# A nanobody against the helix and strand of a phage tail terminator

A lysine projecting from a helix is the most distinctive residue of this site, offering a binder both a long hydrocarbon stem to lean on and a positive charge to pair with. It belongs to the tail terminator of a tailed phage (Caudoviricetes), and the sequence here may be just one domain of that protein. All structures and changes in binding described here are computed, and none has been measured.

Target sequence: MPIANYTTTMTVNASVEKITKMLIKAGVRAIQTEYGPQGNARGLTFSMDTEWGERQFSLPVRVEGVLEALKRQKVEPRYQKFAHAERVAWRIAHDWLRAQLAIIDAGMTTTAEVFFPYLVLGYDQATPITAYKQYTTTQREIVQ

Starting nanobody (VHH): EVQLVESGGGLVQAGGSLRLSCVASGIISDLNLMAWYRQPPGNERDWVATIFDDATNYADSVKGRFTVSRDNAKNTLYLQMNSLEPEDTATYYCWDNKNNIWGQGTLVTVSS

Structure prediction before any mutation:
Amino acid sequence: MPIANYTTTMTVNASVEKITKMLIKAGVRAIQTEYGPQGNARGLTFSMDTEWGERQFSLPVRVEGVLEALKRQKVEPRYQKFAHAERVAWRIAHDWLRAQLAIIDAGMTTTAEVFFPYLVLGYDQATPITAYKQYTTTQREIVQ
Amino acid sequence: EVQLVESGGGLVQAGGSLRLSCVASGIISDLNLMAWYRQPPGNERDWVATIFDDATNYADSVKGRFTVSRDNAKNTLYLQMNSLEPEDTATYYCWDNKNNIWGQGTLVTVSS
């Protein structure tokens, strides 16, 4: 069962462009694309109006996880390259965001509910501390 | 290096209109996310409008009255401001998200 969109030919830039348009239309004011050491896009940080006012969210796009999945699933070797894993990862992020924005628009959930795990609560050095990261840390400390 | 220069500010009566321009000295495209902000006297800088390609978004306080647009052939971002209110009095700044660069601002004063 290969990962969704594993044969995509859509470029990273095309996916980021589509994501940017969707987010602007959904109420985002500004977006910063996060880049890794090789200059590759690794995620998005954006600000959005919520019922609590304007809040910042950090959405990582973990290309390494996609590459690992493609290798584990033994897809054709041409699909097991980092550059292709980037295209797949950003296409998956696009499709996921489209679905989340659709359920918000349908009134099934709220912006805050969908993006809560990615809510930036603070920073450790230059690294954002998200609500999910905070919760995970708290749960580890509680477990005996 | 990209530089942004705003113009078109001035004194206008309530209910009037004004069109601001922001000329870029470097290459911009419809794939550059750009925005207008404003800083009322003695207050923080507030977001006004954002544009990326044909996608736009506006602060609630200006929806229906302000229109952001761009002309890439002229490297220029515009803000058409209609039905101006005294609360719109501010210095208006152009911002390029890609380069994180601000213009120097242009003052808009709306008299009652």

Residues are numbered sequentially along each chain, with no antibody numbering scheme. The lysine is target Lys21, which shares its helix with Glu17, Thr20, Ile24 and Lys25. A loop through Gly27 and Val28 then leads into a strand running from Arg29 to Gln32.

In the starting model, the binder's CDR1 and CDR2 cover the helix, with CDR2 extending to the loop and the start of the strand. CDR3 and framework Trp47 meet the strand. Each trial alters the parent, meaning the best design up to that point.

## The CDR1 rim and the CDR3 contact with the strand

Trial 1 puts serine in place of Asp30 in the binder's CDR1, and predicted affinity is essentially unchanged. Neither side chain keeps a lasting contact with the target, so the charge here probably matters little. The starting design remains the parent.

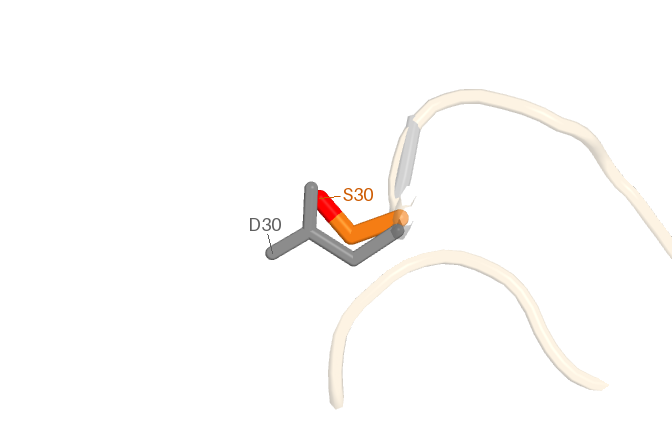
Serine (orange) in place of binder Asp30 (gray), with no target residue near enough to appear in the blue used for the target in close-ups. Here and below, any dashes link polar atoms that lie close in one sampled model; the text goes by what most predictions agree on, which may be fewer bonds.

With valine in place of Trp95 in CDR3, trial 2 shows far weaker predicted binding. The tryptophan lies against target Ala30, whereas the valine variant cannot be placed on the target reliably. Alanine protrudes very little, and a broad indole ring plausibly spans a gap that valine cannot. Trp95 stays.

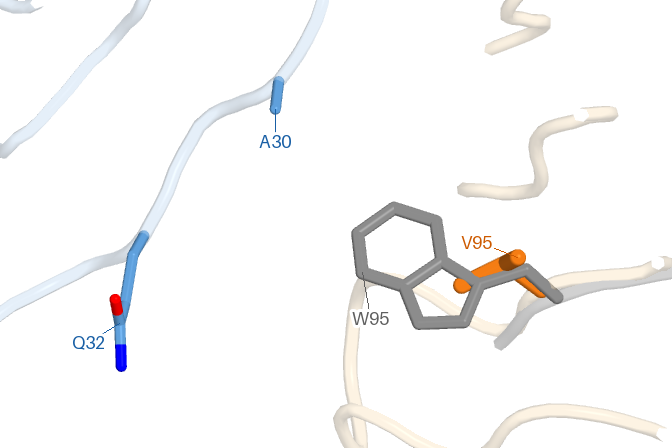
Valine in place of binder Trp95, with target Ala30 and Gln32.

## CDR2 and CDR1 along the helix and loop

Trial 3 combines serine in place of Asp30 with glycine in place of Asn57 in CDR2, and predicted affinity rises. Ser30 still sits clear of the target and was neutral alone, which points to the glycine as the cause. Asn57 rests on target Ile24 and Gly27 and hydrogen-bonds to the backbone of Gly27 and Val28. Glycine gives up those bonds and only grazes Ile24, while binder Thr50 now settles against that isoleucine.

Removing the side chain may let CDR2 seat more comfortably, and hydrogen bonds can be worth little once the cost of shedding water is paid. Both substitutions pass into the new parent.

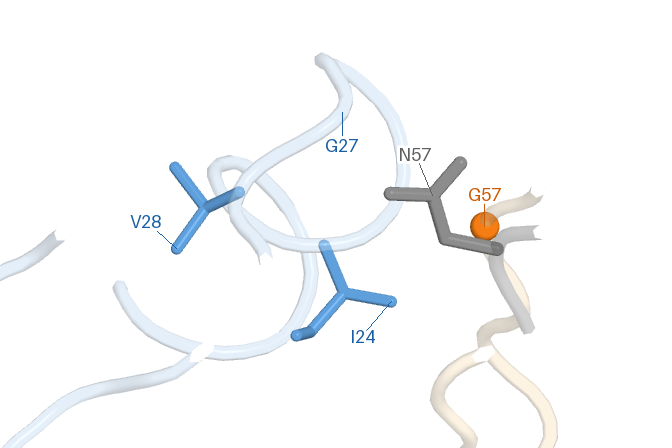
Glycine in place of binder Asn57, with target Ile24, Gly27 and Val28.

In trial 4, CDR2 takes leucine in place of Phe52 and glutamate in place of Asp53. The predicted effect is strongly negative. In the parent, the Phe52 ring covers target Glu17, Thr20 and Lys21, while Asp53 lies along Lys21 and forms a salt bridge with it. The variant has no dependable bound model. Leucine lacks the flat ring and glutamate carries its charge farther out, so either could spoil the fit. Neither is kept.

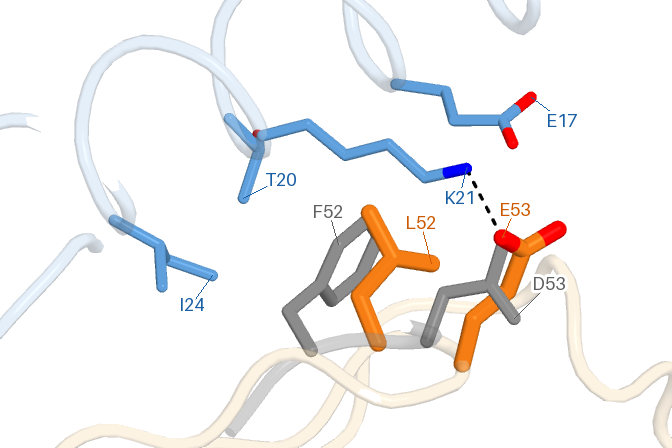
Leucine in place of binder Phe52 and glutamate in place of Asp53, with target Glu17, Thr20, Lys21 and Ile24.

Isoleucine in place of Leu33 in CDR1, trial 5, is predicted to strengthen binding. The parent's leucine touches target Ile24 and Ile31. Isoleucine keeps Ile31 and trades Ile24 for Thr20, and binder Asn97 gains a contact with target Ala30. Since the two side chains are isomers, shape is the likely reason: branching nearer the backbone seems to suit the space between helix and strand. Ile33 is carried forward.

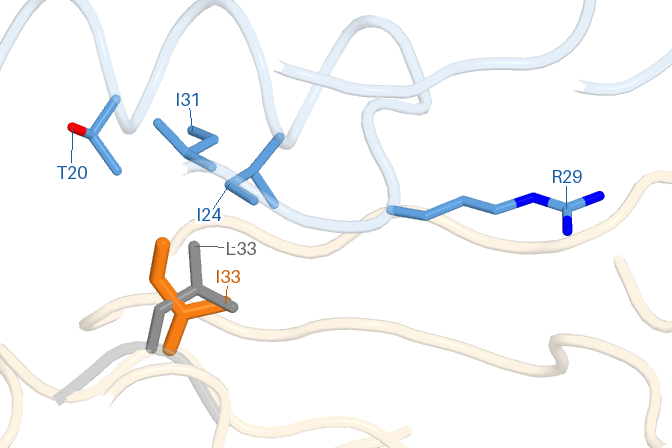
Isoleucine in place of binder Leu33, with target Thr20, Ile24, Arg29 and Ile31.

Trial 6 sets tyrosine in place of Phe52 and valine in place of Ala55, both in CDR2, and predicted affinity falls. The ring keeps target Thr20 and Lys21 but exchanges Glu17 for Ile24. Valine meets the same target residues as alanine: Lys21, Ile24 and Lys25.

Elsewhere, binder Ile33 picks up target Ile24, but binder Thr50 loses its hydrogen bond to the backbone of target Arg29, and binder Asn97 leaves target Ala30. Added bulk over the helix may tilt the binder off the strand, though the two substitutions cannot be judged separately. The parent is retained.

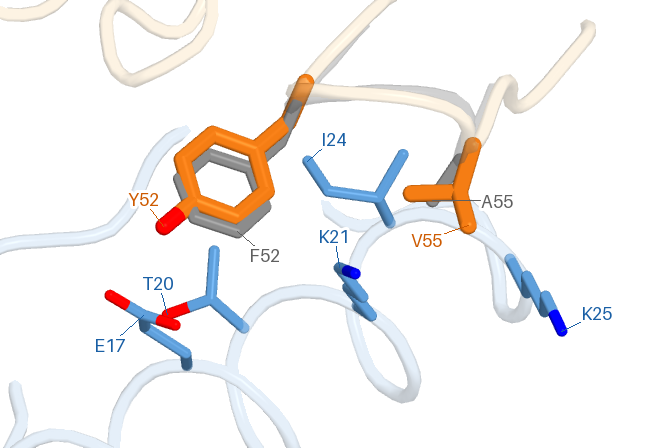
Tyrosine in place of binder Phe52 and valine in place of Ala55, with target Glu17, Thr20, Lys21, Ile24 and Lys25.

Trial 7 introduces leucine in place of Gly57 in CDR2, and predicted binding is much weaker. Glycine only brushes target Ile24, and with leucine no convincing complex emerges. Asparagine is accommodated here in the starting design, so size alone is an incomplete explanation. Leucine probably crowds the target's loop while offering its backbone no hydrogen bonds in return. Gly57 remains.

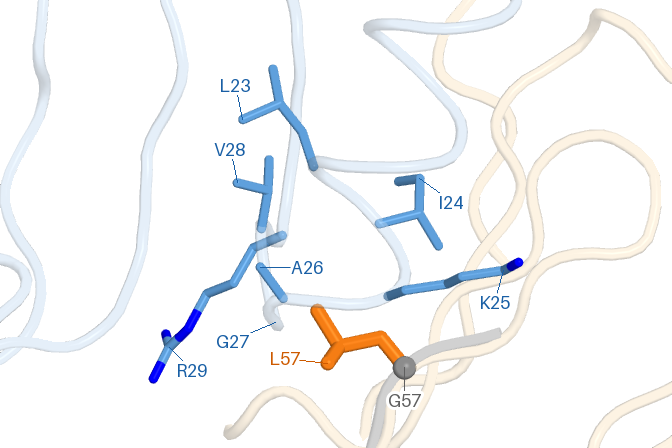
Leucine in place of binder Gly57, laid onto the parent's pose, with target residues Leu23 through Arg29.

## The CDR1 rim and the turn into the strand

Threonine in place of Ser29 in the binder's CDR1 leaves predicted affinity about level in trial 8. Neither residue engages the target consistently, so the extra methyl group presumably has nothing to act on. The parent keeps its serine.

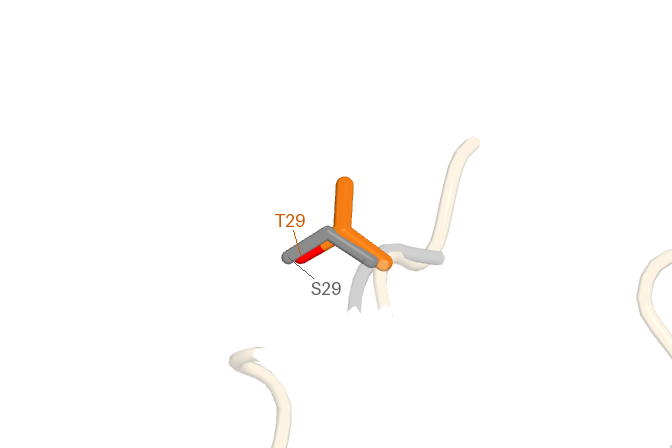
Threonine in place of binder Ser29, with no target residue close enough to be drawn.

Trial 9 has valine in place of Thr50 in CDR2, and predicted affinity falls sharply. The threonine sits against target Ile24 and hydrogen-bonds to the backbone of target Arg29, while the variant finds no well-defined position. Valine has nearly the same shape, with a methyl where threonine has a hydroxyl. This suggests that the hydroxyl matters, and that a nonpolar group leaves the target's backbone without a partner. Thr50 is kept.

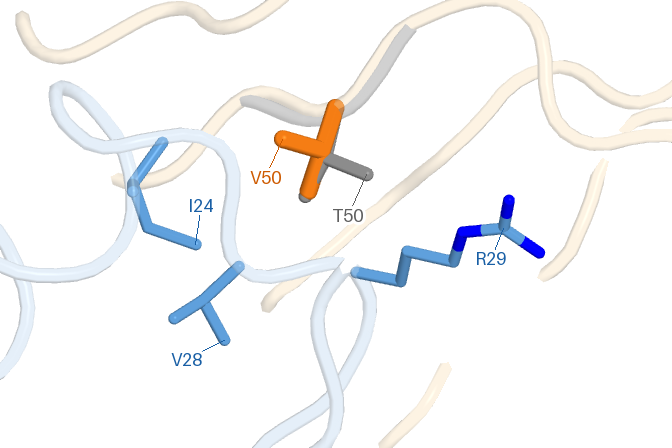
Valine in place of binder Thr50, laid onto the parent's pose, with target Ile24, Val28 and Arg29.

Serine in place of Leu31 in CDR1 and tryptophan in place of Gly57 in CDR2 come together in trial 10, with a large negative predicted effect. The parent's Leu31 leans on target Glu17 and its Gly57 skims target Ile24, but the variant's placement is too uncertain to assign contacts. Crowding by tryptophan would agree with trial 7, although shortening the CDR1 side chain may also cost something. Both substitutions are dropped.

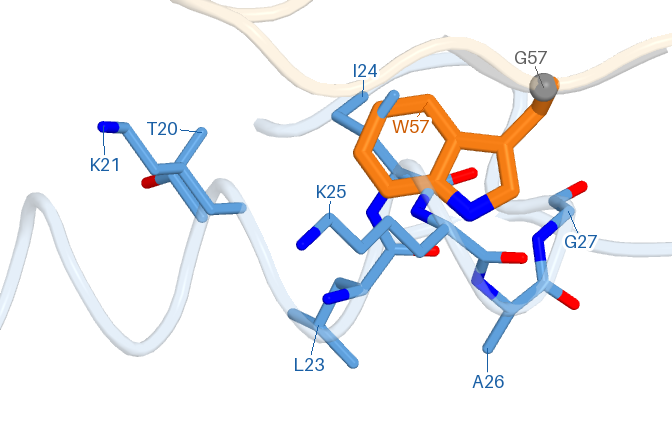
Tryptophan in place of binder Gly57, laid onto the parent's pose, with target Thr20, Lys21 and Leu23 through Gly27.

## The charged face of the helix and its surroundings

Trial 11, phenylalanine in place of Asp53 in CDR2, is predicted to weaken binding. The ring contacts target Glu17 and Lys21 but cannot reproduce the aspartate's salt bridge to Lys21. Binder Thr50 also loses its bond to the target's Arg29 backbone, and binder Asn97 its contact with target Ala30. The new nonpolar surface apparently does not repay these losses, and Asp53 stays.

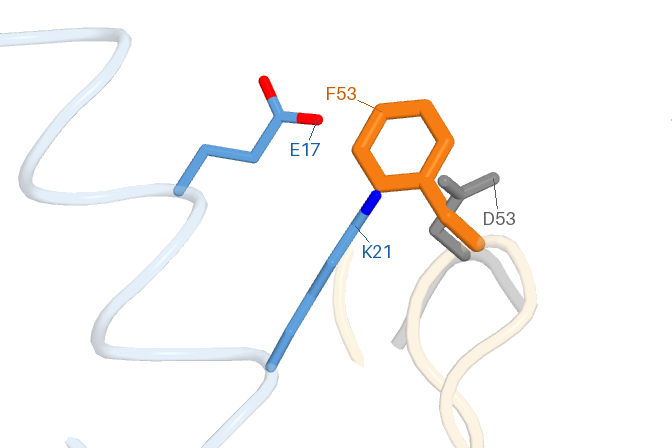
Phenylalanine in place of binder Asp53, with target Glu17 and Lys21.

Trial 12 puts lysine in place of Leu31 in CDR1, and predicted binding is stronger. Lysine rests against target Glu17 as leucine does, and adds a salt bridge to it. Its hydrocarbon stem seems to preserve the old contact while its tip supplies the complementary charge. It may also ease repulsion between Glu17 and binder Asp53, which lie close together in the new model. Lys31 joins the parent.

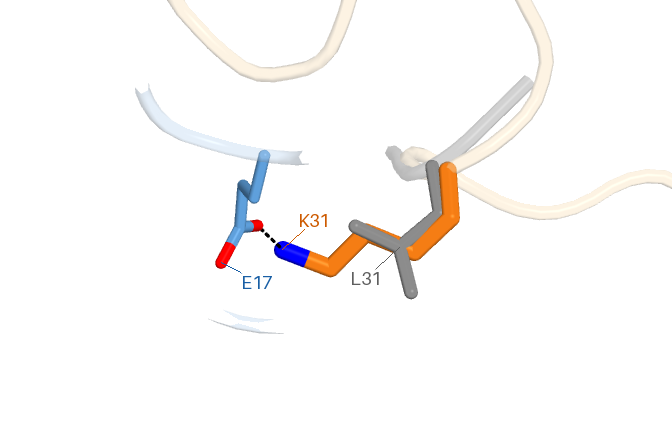
Lysine in place of binder Leu31, with target Glu17.

For trial 13, tyrosine in place of Asp54 in CDR2 accompanies phenylalanine in place of Asn97 in CDR3. Predicted affinity falls steeply. In the parent, Asp54 forms a salt bridge with target Lys21, and Asn97 hydrogen-bonds to the backbone of target Ile31. The variant yields no trustworthy arrangement of the two proteins. Each substitution swaps a small polar partner for a bulky ring, so either or both could be responsible. Neither goes forward.

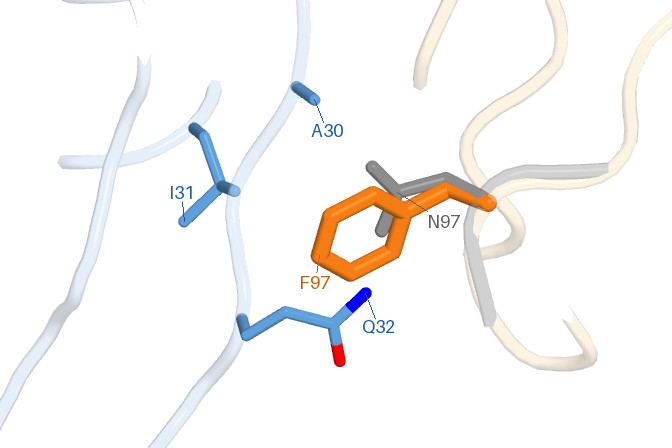
Phenylalanine in place of binder Asn97, laid onto the parent's pose, with target Ala30, Ile31 and Gln32.

Trial 14 uses threonine in place of both Ile33 and Asp53 of the binder, and the predicted effect is negative. Where Ile33 fits against target Thr20 and Ile31, Thr33 makes only glancing contact with these and Ile24. Thr53 removes the like charge near target Glu17, but it forfeits the salt bridge and scarcely reaches Glu17 or Lys21. Looser contact at either position could explain the result, and the parent stands.

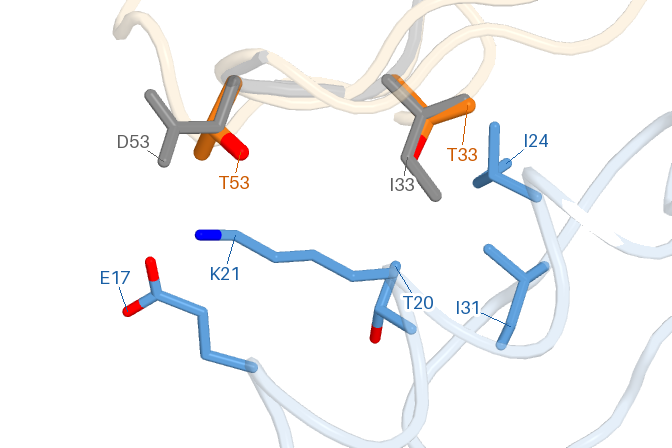
Threonine in place of binder Ile33 and Asp53, with target Glu17, Thr20, Lys21, Ile24 and Ile31.

Tryptophan in place of Asp53 in CDR2, trial 15, is predicted to weaken binding greatly. The tryptophan lies against target Glu17 and Lys21 and even hydrogen-bonds to Glu17. However, the aspartate's salt bridge to Lys21 is gone, and binder Lys31 loses both its packing and its salt bridge with Glu17. The large ring appears to displace a useful neighbor, which shows why a new contact must be weighed against those it disturbs. Asp53 is retained.

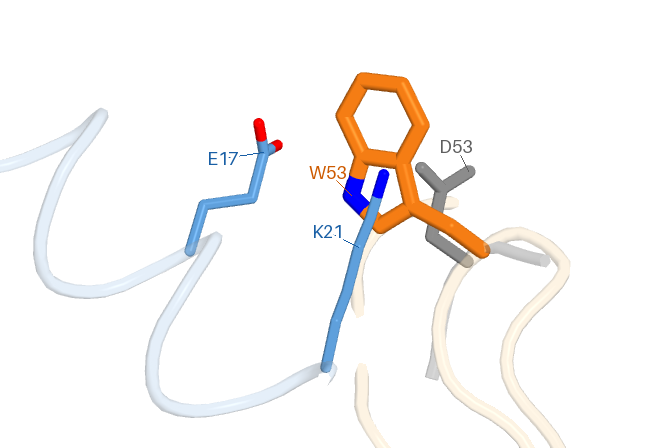
Tryptophan in place of binder Asp53, with target Glu17 and Lys21.

Trial 16 pairs phenylalanine in place of Lys31 in CDR1 with tryptophan in place of Gly57 in CDR2, and predicted binding is far weaker. The variant has no credible bound position. Phenylalanine cannot form the lysine's salt bridge with target Glu17, and tryptophan probably lacks room where glycine passes target Ile24. Their separate costs are unknown, and neither is adopted.

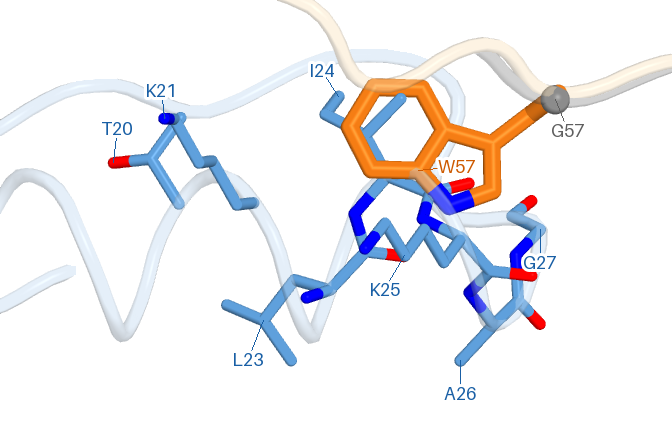
Tryptophan in place of binder Gly57, overlaid on the parent's pose, with target Thr20, Lys21 and Leu23 through Gly27.

## The whole interface

The best design overall comes from trial 12. It carries serine in place of Asp30, lysine in place of Leu31, isoleucine in place of Leu33 and glycine in place of Asn57. Its predicted binding is far stronger than that of the starting nanobody, and its interface is modelled with moderate confidence.

Final sequence: EVQLVESGGGLVQAGGSLRLSCVASGIISSKNIMAWYRQPPGNERDWVATIFDDATGYADSVKGRFTVSRDNAKNTLYLQMNSLEPEDTATYYCWDNKNNIWGQGTLVTVSS

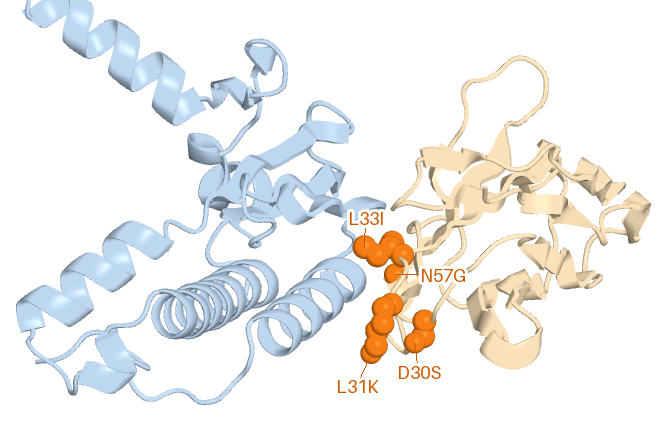
The final complex, with the target in pale blue, the binder in pale orange and the side chains that differ from the start as orange spheres.

On the helix, the predictions favor complementary charges around an aromatic ring. Binder Lys31 pairs with target Glu17, binder Asp53 and Asp54 pair with target Lys21, and binder Phe52 lies across the helix with a small Ala55 nearby. Between helix and strand, they favor isoleucine at binder position 33, and beside the loop, glycine at 57.

Along the strand, they favor a large ring at binder position 95 over target Ala30, with small polar side chains at 50 and 97 to bond to the target's backbone. The preferences at binder positions 52, 54, 55 and 97 are less certain because they rest on paired substitutions, and Trp47 contacts the target but is untested. Binder positions 29 and 30 appear indifferent to the small changes tried.

The substitutions to avoid, on these predictions, are bulky nonpolar side chains at binder position 57, aromatic rings at 53, a small side chain at 95 and loss of the hydroxyl at 50.